The target was the polymer-forming cytoskeletal protein from Gammaproteobacteria.

Target sequence: MFGKSKKKFRSPRITTVIGSGTEIKGDITFSNGLHVDGVIRGDVLSDPQDPSATLTLSELGTIDGNVRVGNVMLNGTVVGDVIAGNRVELAPKARITGTLTYAMLEMAMGAEVNGKLIHASEQDPPQLPYDGKPQQEETVVSDGEKVITPEG

Starting minibinder: SIYYHITITPIEDAENGNAEPAEEDLIVMFNEIISDPKTGEILEIELAIRDGDEVSEFEIVTLEEAKEILKKHGILLTIEEEVQ

Folding the sequences together gives this model.
């Protein structure tokens, strides 16, 4: 039952765009959707009251800092830890160096991760430590595999 | 900590001769990945493949089985361990 009135990549509701040629130094908090074509040197955090917020990072974009956003769609470079409570989609030019914490990770051909992959349970997203250091894994072998049935 | 260099690349990088490898929008979906904390050896990978709107069932497999499954779809999974 999947795919009714939907395209392969649903466009998030983008309310903020950081264009190429722009460099931001400092932390960013956003809601809804943030699209980045420029450089961010700092942390990117979704509004705590918007857990479905989406960050999109184009092949032109770079984030040097930690990302804590419910949904991320990356086609550029992140140096730092990425903590996504819902979904991570890595497009072909995505390059992540650091720890990637995800509930569902989709990697397109061409994507690269240099670091650790940590699968977070759906109950609680991991907390980002104050200094942003990678957290030790919580590899618990349990029957928690849940797949979204493809037909619905 | 043990770090991995993980890449997903098409096997028919145009030289394989499978007509149109560039048009494949195959996505590798990962759920749990379990590794030995002492050696970094990947013990289990829970993965599925998405082709547009179609998603396969998730399978819990060893790393070698994951590579074989992805190879059947023209996908090269490379995982190299790097001890930090």
């Amino acid at each position: 039952m999947f795919g009714k009135s939907k395209k392969k990549f649903r466009s998030p509701r983008i309310t903020t765009v950081i264009g190429s040629g722009t460099e931001i130094k400092g932390d960013i908090t956003f809601s809804n959707g943030l699209h980045v074509d420029g450089v961010i040197r700092g942390d990117v955090l979704s509004d705590p009251q918007d857990p479905s917020a989406t960050l999109t990072l184009s092949e032109l974009g770079t984030i040097d800092g930690n990302v804590r956003v419910g949904n991320v769609m990356l086609n550029g470079t992140v140096v730092g830890d990425v903590i996504a409570g819902n979904r991570v989609e890595l497009a072909p030019k995505a390059r992540i160096t650091g720890t990637l914490t995800y509930a569902m990770l989709e990697m397109a051909m061409g994507a690269e991760v240099n670091g650790k992959l940590i699968h977070a349970s759906e109950q609680d997203p991991p907390q980002l430590p104050y200094d942003g250091k990678p957290q030790q894994e919580e590899t618990v072998v349990s029957d928690g595999e849940k797949v979204i049935t493809p037909e619905g | 900590s043990i770090y991995y260099h993980i890449t997903i690349t098409p096997i028919e990088d145009a030289e394989n001769g499978n007509a149109e490898p560039a048009e494949e929008d195959l996505i590798v979906m990962f759920n749990e990945i379990i590794s030995d904390p002492k050696t970094g050896e990947i013990l289990e990978i829970e993965l599925a493949i998405r082709d547009g709107d179609e998603v396969s069932e998730f399978e819990i497999v060893t790393l070698e089985e994951a590579k074989e499954i992805l190879k059947k779809h023209g996908i090269l999974l490379t995982i190299e361990e790097e001890v930090q």

Nothing was tested at the bench: the structures and all effects on binding are model predictions.

## Candidate 1

Binder mutation I8->W gave a large predicted loss. In the first strand, I8 had packed against target M107 and M109 while its backbone hydrogen-bonded to G110. No reliable pose emerged with tryptophan, whose indole may be too bulky for this spot. The starting design remained the template.

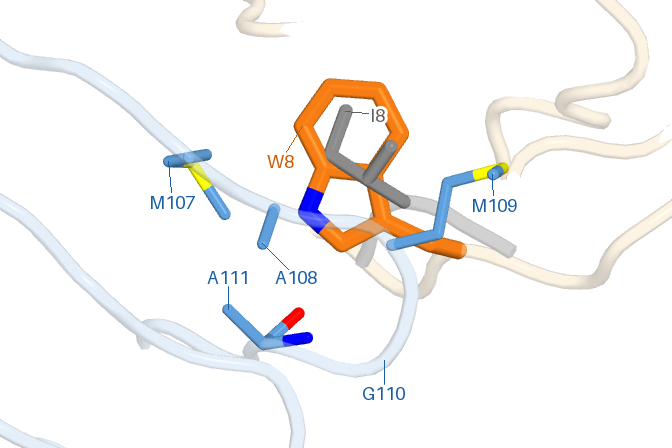
I8->W laid onto the earlier pose near target M107 to A111, with the old side chain gray, the new one orange and target residues blue. These views use one predicted model apiece and draw its polar contacts as dashes; only those that persist from model to model count as bonds in the text.

## Candidate 2

The predicted effect of H5->T/E32->T/I75->V was negative. Binder H5 had hydrogen-bonded to target N114, E32 had rested against H119, and I75 had grazed M109. Shorter side chains might not reach these partners, but the pose was too uncertain to tell.

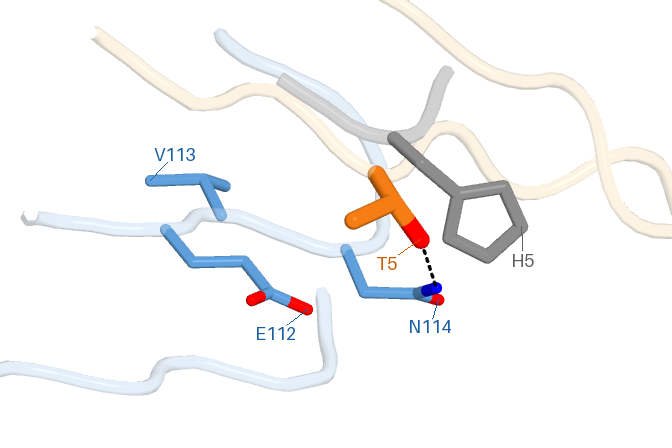
H5->T beside target E112, V113 and N114.

## Candidate 3

E46->P produced a large predicted gain and became the template. Neither residue at this third-strand position held a steady target contact. Elsewhere, the binder's I33 backbone gained a hydrogen bond to target Y102, while H5 lost its bond to N114. The benefit was probably indirect, perhaps through a change in how the binder's sheet sat.

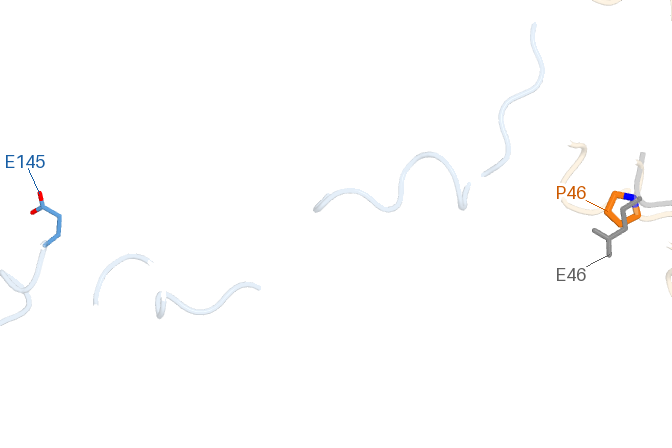
E46->P with target E145.

## Candidate 4

With M29->L came a large predicted loss. In the second strand, methionine had packed on target E106. Leucine touched both E106 and M104, and binder H5 recovered its hydrogen bond to N114, so the contacts did not explain the loss. A flexible, unbranched chain may suit this surface better.

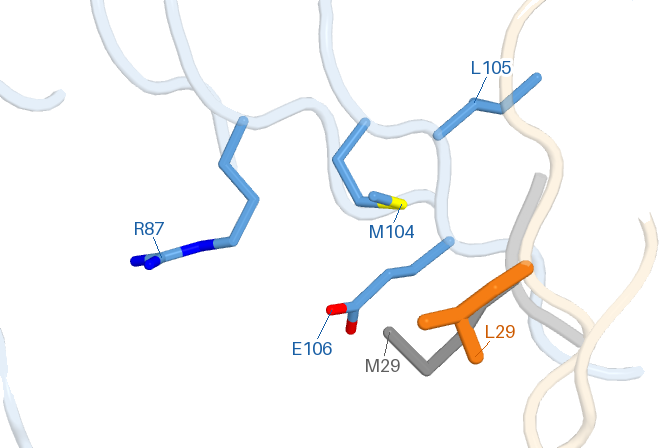
M29->L near target R87, M104, L105 and E106.

## Candidate 5

I8->A/L26->D/V28->S/M29->F had a strongly negative predicted effect, and no dependable pose was found. Alanine removed most of the side chain that had packed on target M107 and M109. Serine replaced a strand-favoring valine whose backbone had paired with M107. These were plausible costs, but inseparable from the new charge at binder position 26 and the ring at 29.

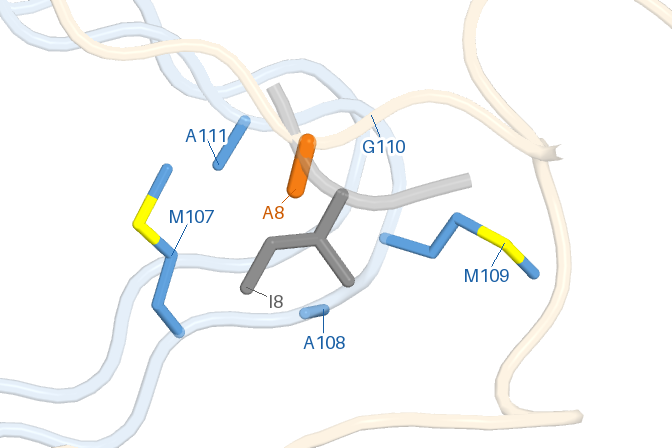
I8->A beside target M107 to A111.

## Candidate 6

A large predicted loss followed L26->Y. Both leucine and tyrosine only brushed target M107, A108 and M109, but the hydrogen bond from the binder's I33 backbone to target Y102 disappeared. The larger ring may have disturbed the second strand without adding useful packing.

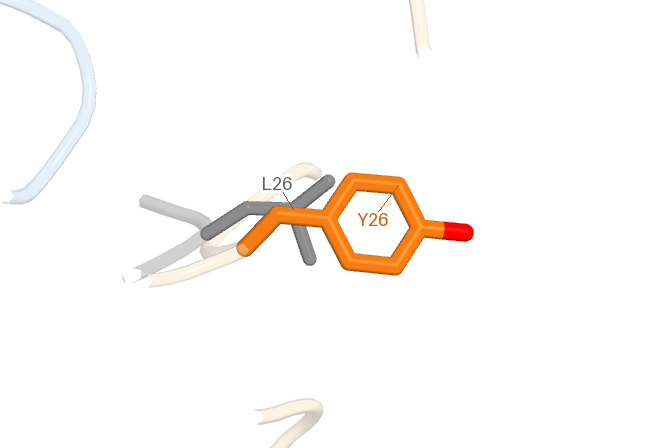
L26->Y, with the old binder laid onto the new pose and no target residue close enough to draw.

## Candidate 7

For H5->D/I27->L/D51->S/F58->N, the predicted effect was strongly negative. Binder H5 had packed on target N114, I27 on E106 and A108, and F58 on M104, while D51 had no steady partner. Losing the aromatic cover over M104 could have mattered, though without a trustworthy pose no cause stood out.

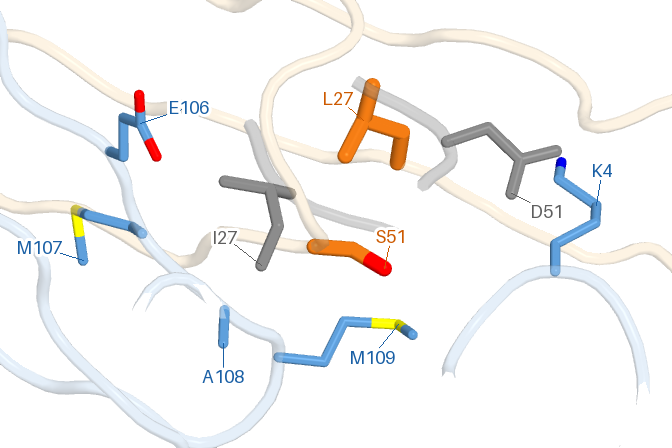
I27->L/D51->S laid onto the earlier pose, with target K4 and E106 to M109.

## Candidate 8

Y3->L/L26->E/R50->K/D53->A led to a large predicted loss and left the binding mode unresolved. Binder Y3 had lain against target G115, L26 had skimmed M107 to M109, and D53 had no lasting contact. R50 had formed a salt bridge with target E106; lysine kept the charge but offered less reach and fewer hydrogen-bond donors.

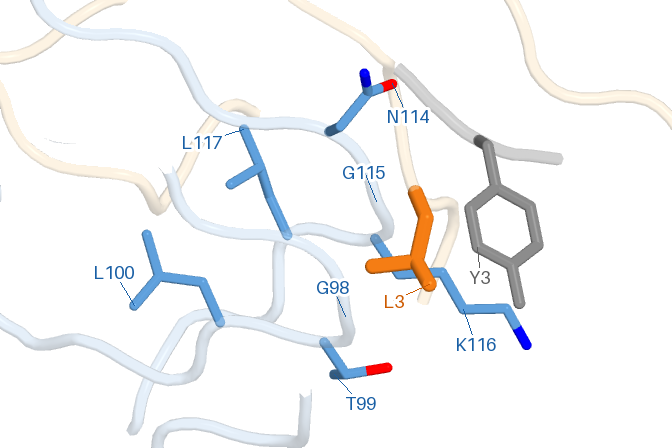
Y3->L laid onto the earlier pose near target G98 to L100 and N114 to L117.

## Candidate 9

The predicted effect of I2->L/N31->K/I33->M/D51->S was strongly negative, with no credible pose. The backbones of binder N31 and I33 had hydrogen-bonded to target Y102, and N31 also to H119. I2 had only grazed target K116, and D51 had no steady contact. The end of the second strand may have been disrupted, but no mutation was isolated.

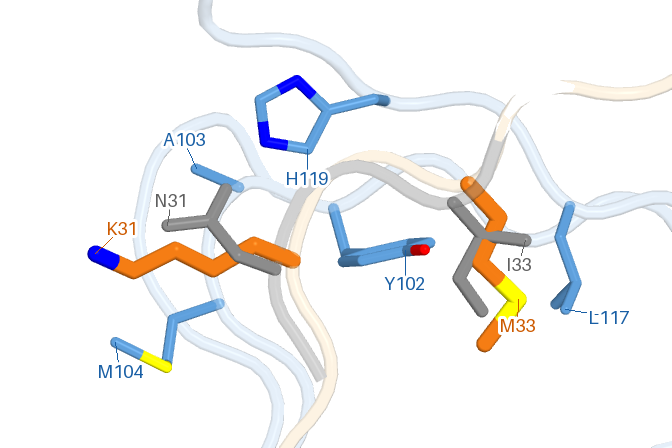
N31->K/I33->M near target Y102, M104, L117 and H119.

## Candidate 10

Y3->E/P10->R/I27->R brought a predicted gain and was carried forward as the template. Each position kept its target partners: E3 packed on G115, R10 on M109, and R27 on E106 and A108. Binder R50 added packing on E106. Long charged side chains can pack through their aliphatic stems, and R27 may have complemented the acidic E106, although the gain belonged to the whole set.

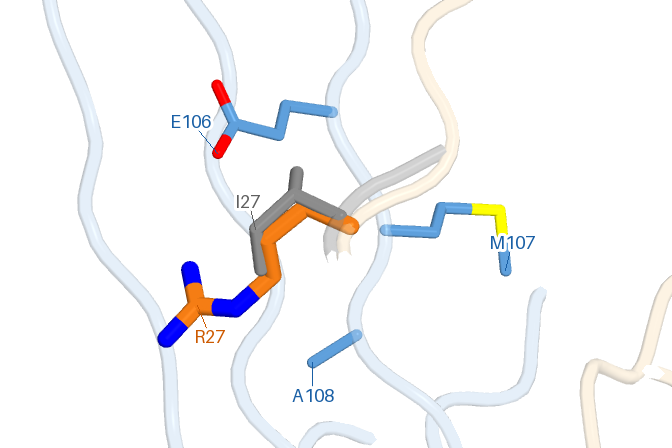
I27->R beside target E106, M107 and A108.

## Candidate 11

E24->Q/E32->V/I75->F resulted in a large predicted loss, and the complex could not be placed with confidence. Binder E32 had packed on target H119 and I75 on M109, which E24 just reached. As in candidate 2, positions 32 and 75 changed together, so either or both might have been sensitive.

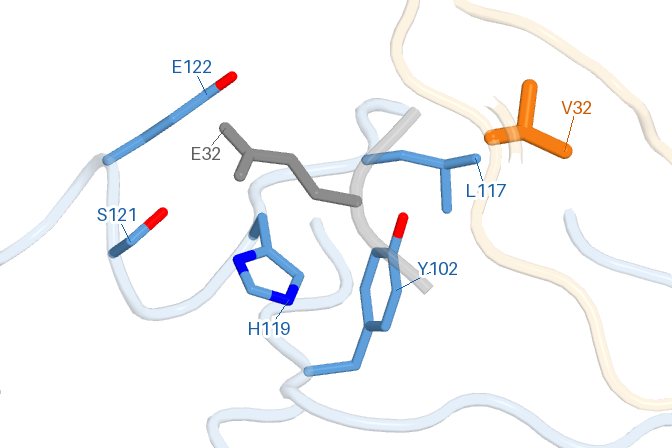
E32->V laid onto the earlier pose near target Y102, L117, H119, S121 and E122.

## Candidate 12

The predicted effect of I8->V/E23->S/N31->R/P46->D was positive, making this the template. Binder V8 kept isoleucine's packing on target M107 and M109 and its backbone bonds to G110 and A111, and added A108. R31 retained the backbone bond to Y102 but traded the H119 hydrogen bond for packing on M104.

Binder position 23 still only brushed target M109, and 46 still had no steady partner. Packing of binder Y4 on L117 and R50 on E106 was lost. Whichever mutation drove the gain, proline at 46 was not essential.

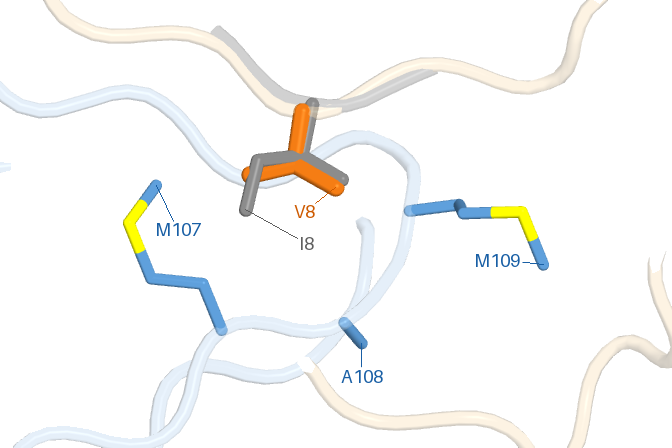
I8->V near target M107, A108 and M109, with the old binder laid onto the new pose.

## Candidate 13

I34->K left predicted binding essentially unchanged, and the template was kept. Neither side chain engaged the target steadily, which probably explained the tolerance for a charge. Binder E3 lost its packing on target K116 at no apparent cost.

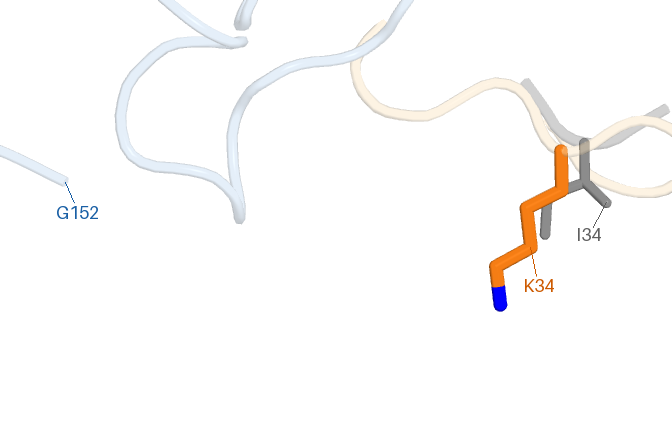
I34->K with target G152.

## Candidate 14

T9->P/I11->V/E81->P caused a large predicted loss. Proline lost the light contact of binder T9 with target M109 and G110, and E3 came off K116. Positions 11 and 81 had no steady target contact before or after. Lacking a backbone NH, the prolines may have distorted the binder's first and fifth strands.

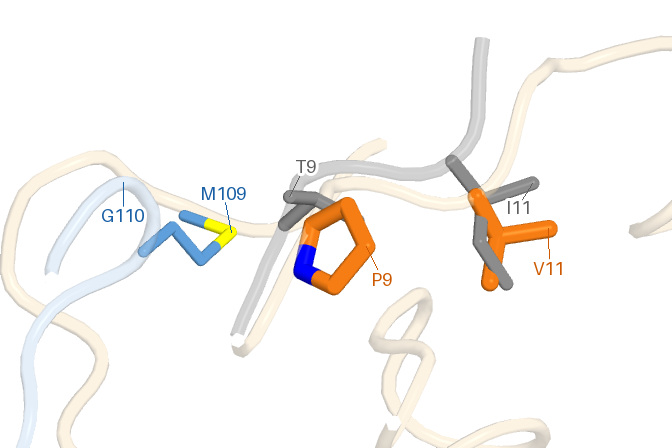
T9->P/I11->V near target M109 and G110.

## Candidate 15

I6->V/V28->N/I33->M yielded a large predicted loss and no convincing pose. Binder I6 had packed on target M107 and L117 and paired its backbone with V113, V28 had paired with M107, and I33 had lightly touched Y102 and L117. Reduced hydrophobic reach at 6 and a poorer strand former at 28 were possible causes.

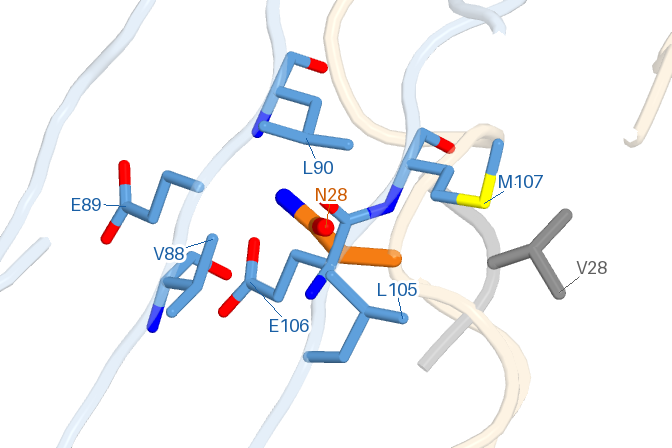
V28->N laid onto the earlier pose near target V88 to L90 and L105 to M107.

## Candidate 16

For S1->Y/I6->K/M29->I, the model predicted a large loss. Y1 lost serine's hydrogen bond and packing with target K116, and K6 held none of isoleucine's contacts, though I29 still packed on M104 and E106.

The pose shifted: binder T7 and T9 now paired with target G115 and V113, in place of Y4 and I6, and E3 lost its packing. The strand may have slipped to keep lysine's charge away from the hydrophobic M107 and L117.

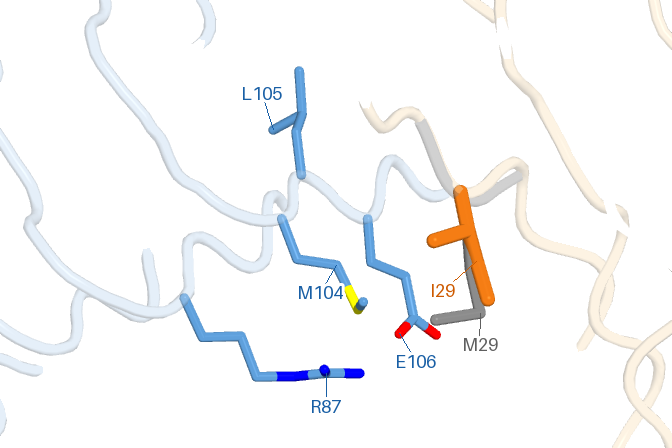
M29->I near target R87, M104, L105 and E106.

## Candidate 17

H5->N/M29->R/I75->W had a strongly negative predicted effect. Binder R29 kept the packing on target M104 and E106 and added a salt bridge to E106, while W75 still touched M109. However, N5 lost histidine's hydrogen bond and packing with N114, V8 lost A108 and its backbone bond to A111, and binder A22 left M109. The salt bridge apparently could not offset a loosened first strand.

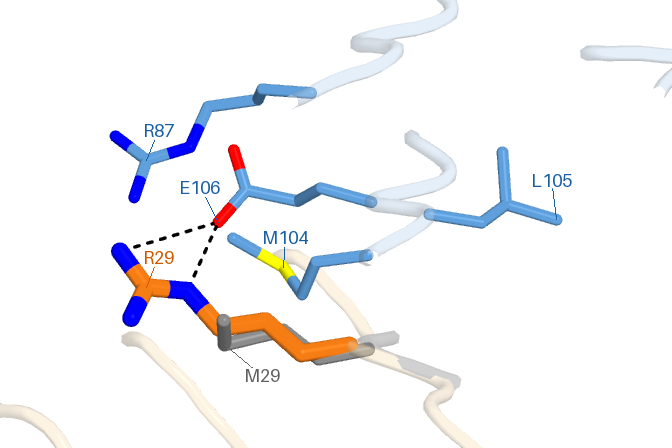
M29->R near target R87, M104, L105 and E106.

## Final design

Candidate 12 was the best overall, a large predicted gain over the start, with a confidently modelled interface. Its net mutations were Y3->E/I8->V/P10->R/E23->S/I27->R/N31->R/E46->D.

Final sequence: SIEYHITVTRIEDAENGNAEPASEDLRVMFREIISDPKTGEILEIDLAIRDGDEVSEFEIVTLEEAKEILKKHGILLTIEEEVQ

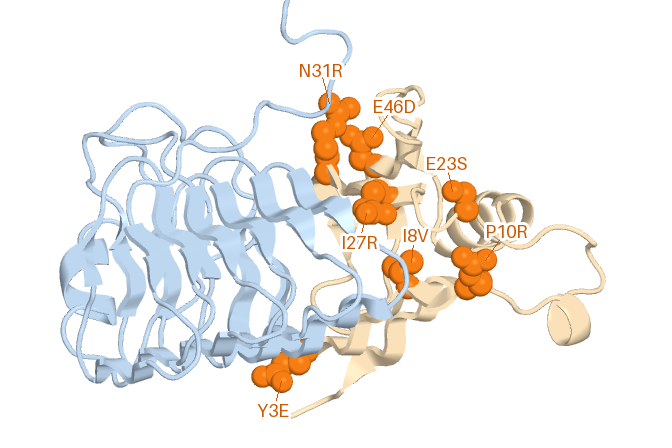
The final complex, with the target pale blue, the binder pale orange and side chains differing from the start as orange spheres.

The predictions favored two binder strands paired with the target's backbone: positions 4, 6 and 8 with G115, V113 and G110/A111, and positions 28, 30 and 31 with M107, L105 and Y102. Hydrophobic side chains covered this site, with binder I6 on target M107 and L117, valine or isoleucine at 8 on M107 and M109, F30 on L105 and M107, and M29 and F58 on M104.

Around that core, the favored design kept binder S1 and H5 hydrogen-bonded to target K116 and N114, R50 salt-bridged to E106, E32 on H119 and I75 on M109. It accommodated arginine at 10, 27 and 31, and proline or aspartate at 46 featured in predicted gains despite making no steady contact.

The clearest mutations to avoid were tryptophan at 8, tyrosine at 26 and leucine at 29, each a large predicted loss alone. Evidence from combined mutations also argued, less firmly, against a charge at 6, proline at 9, polar residues at 28 and other replacements of H5 or M29.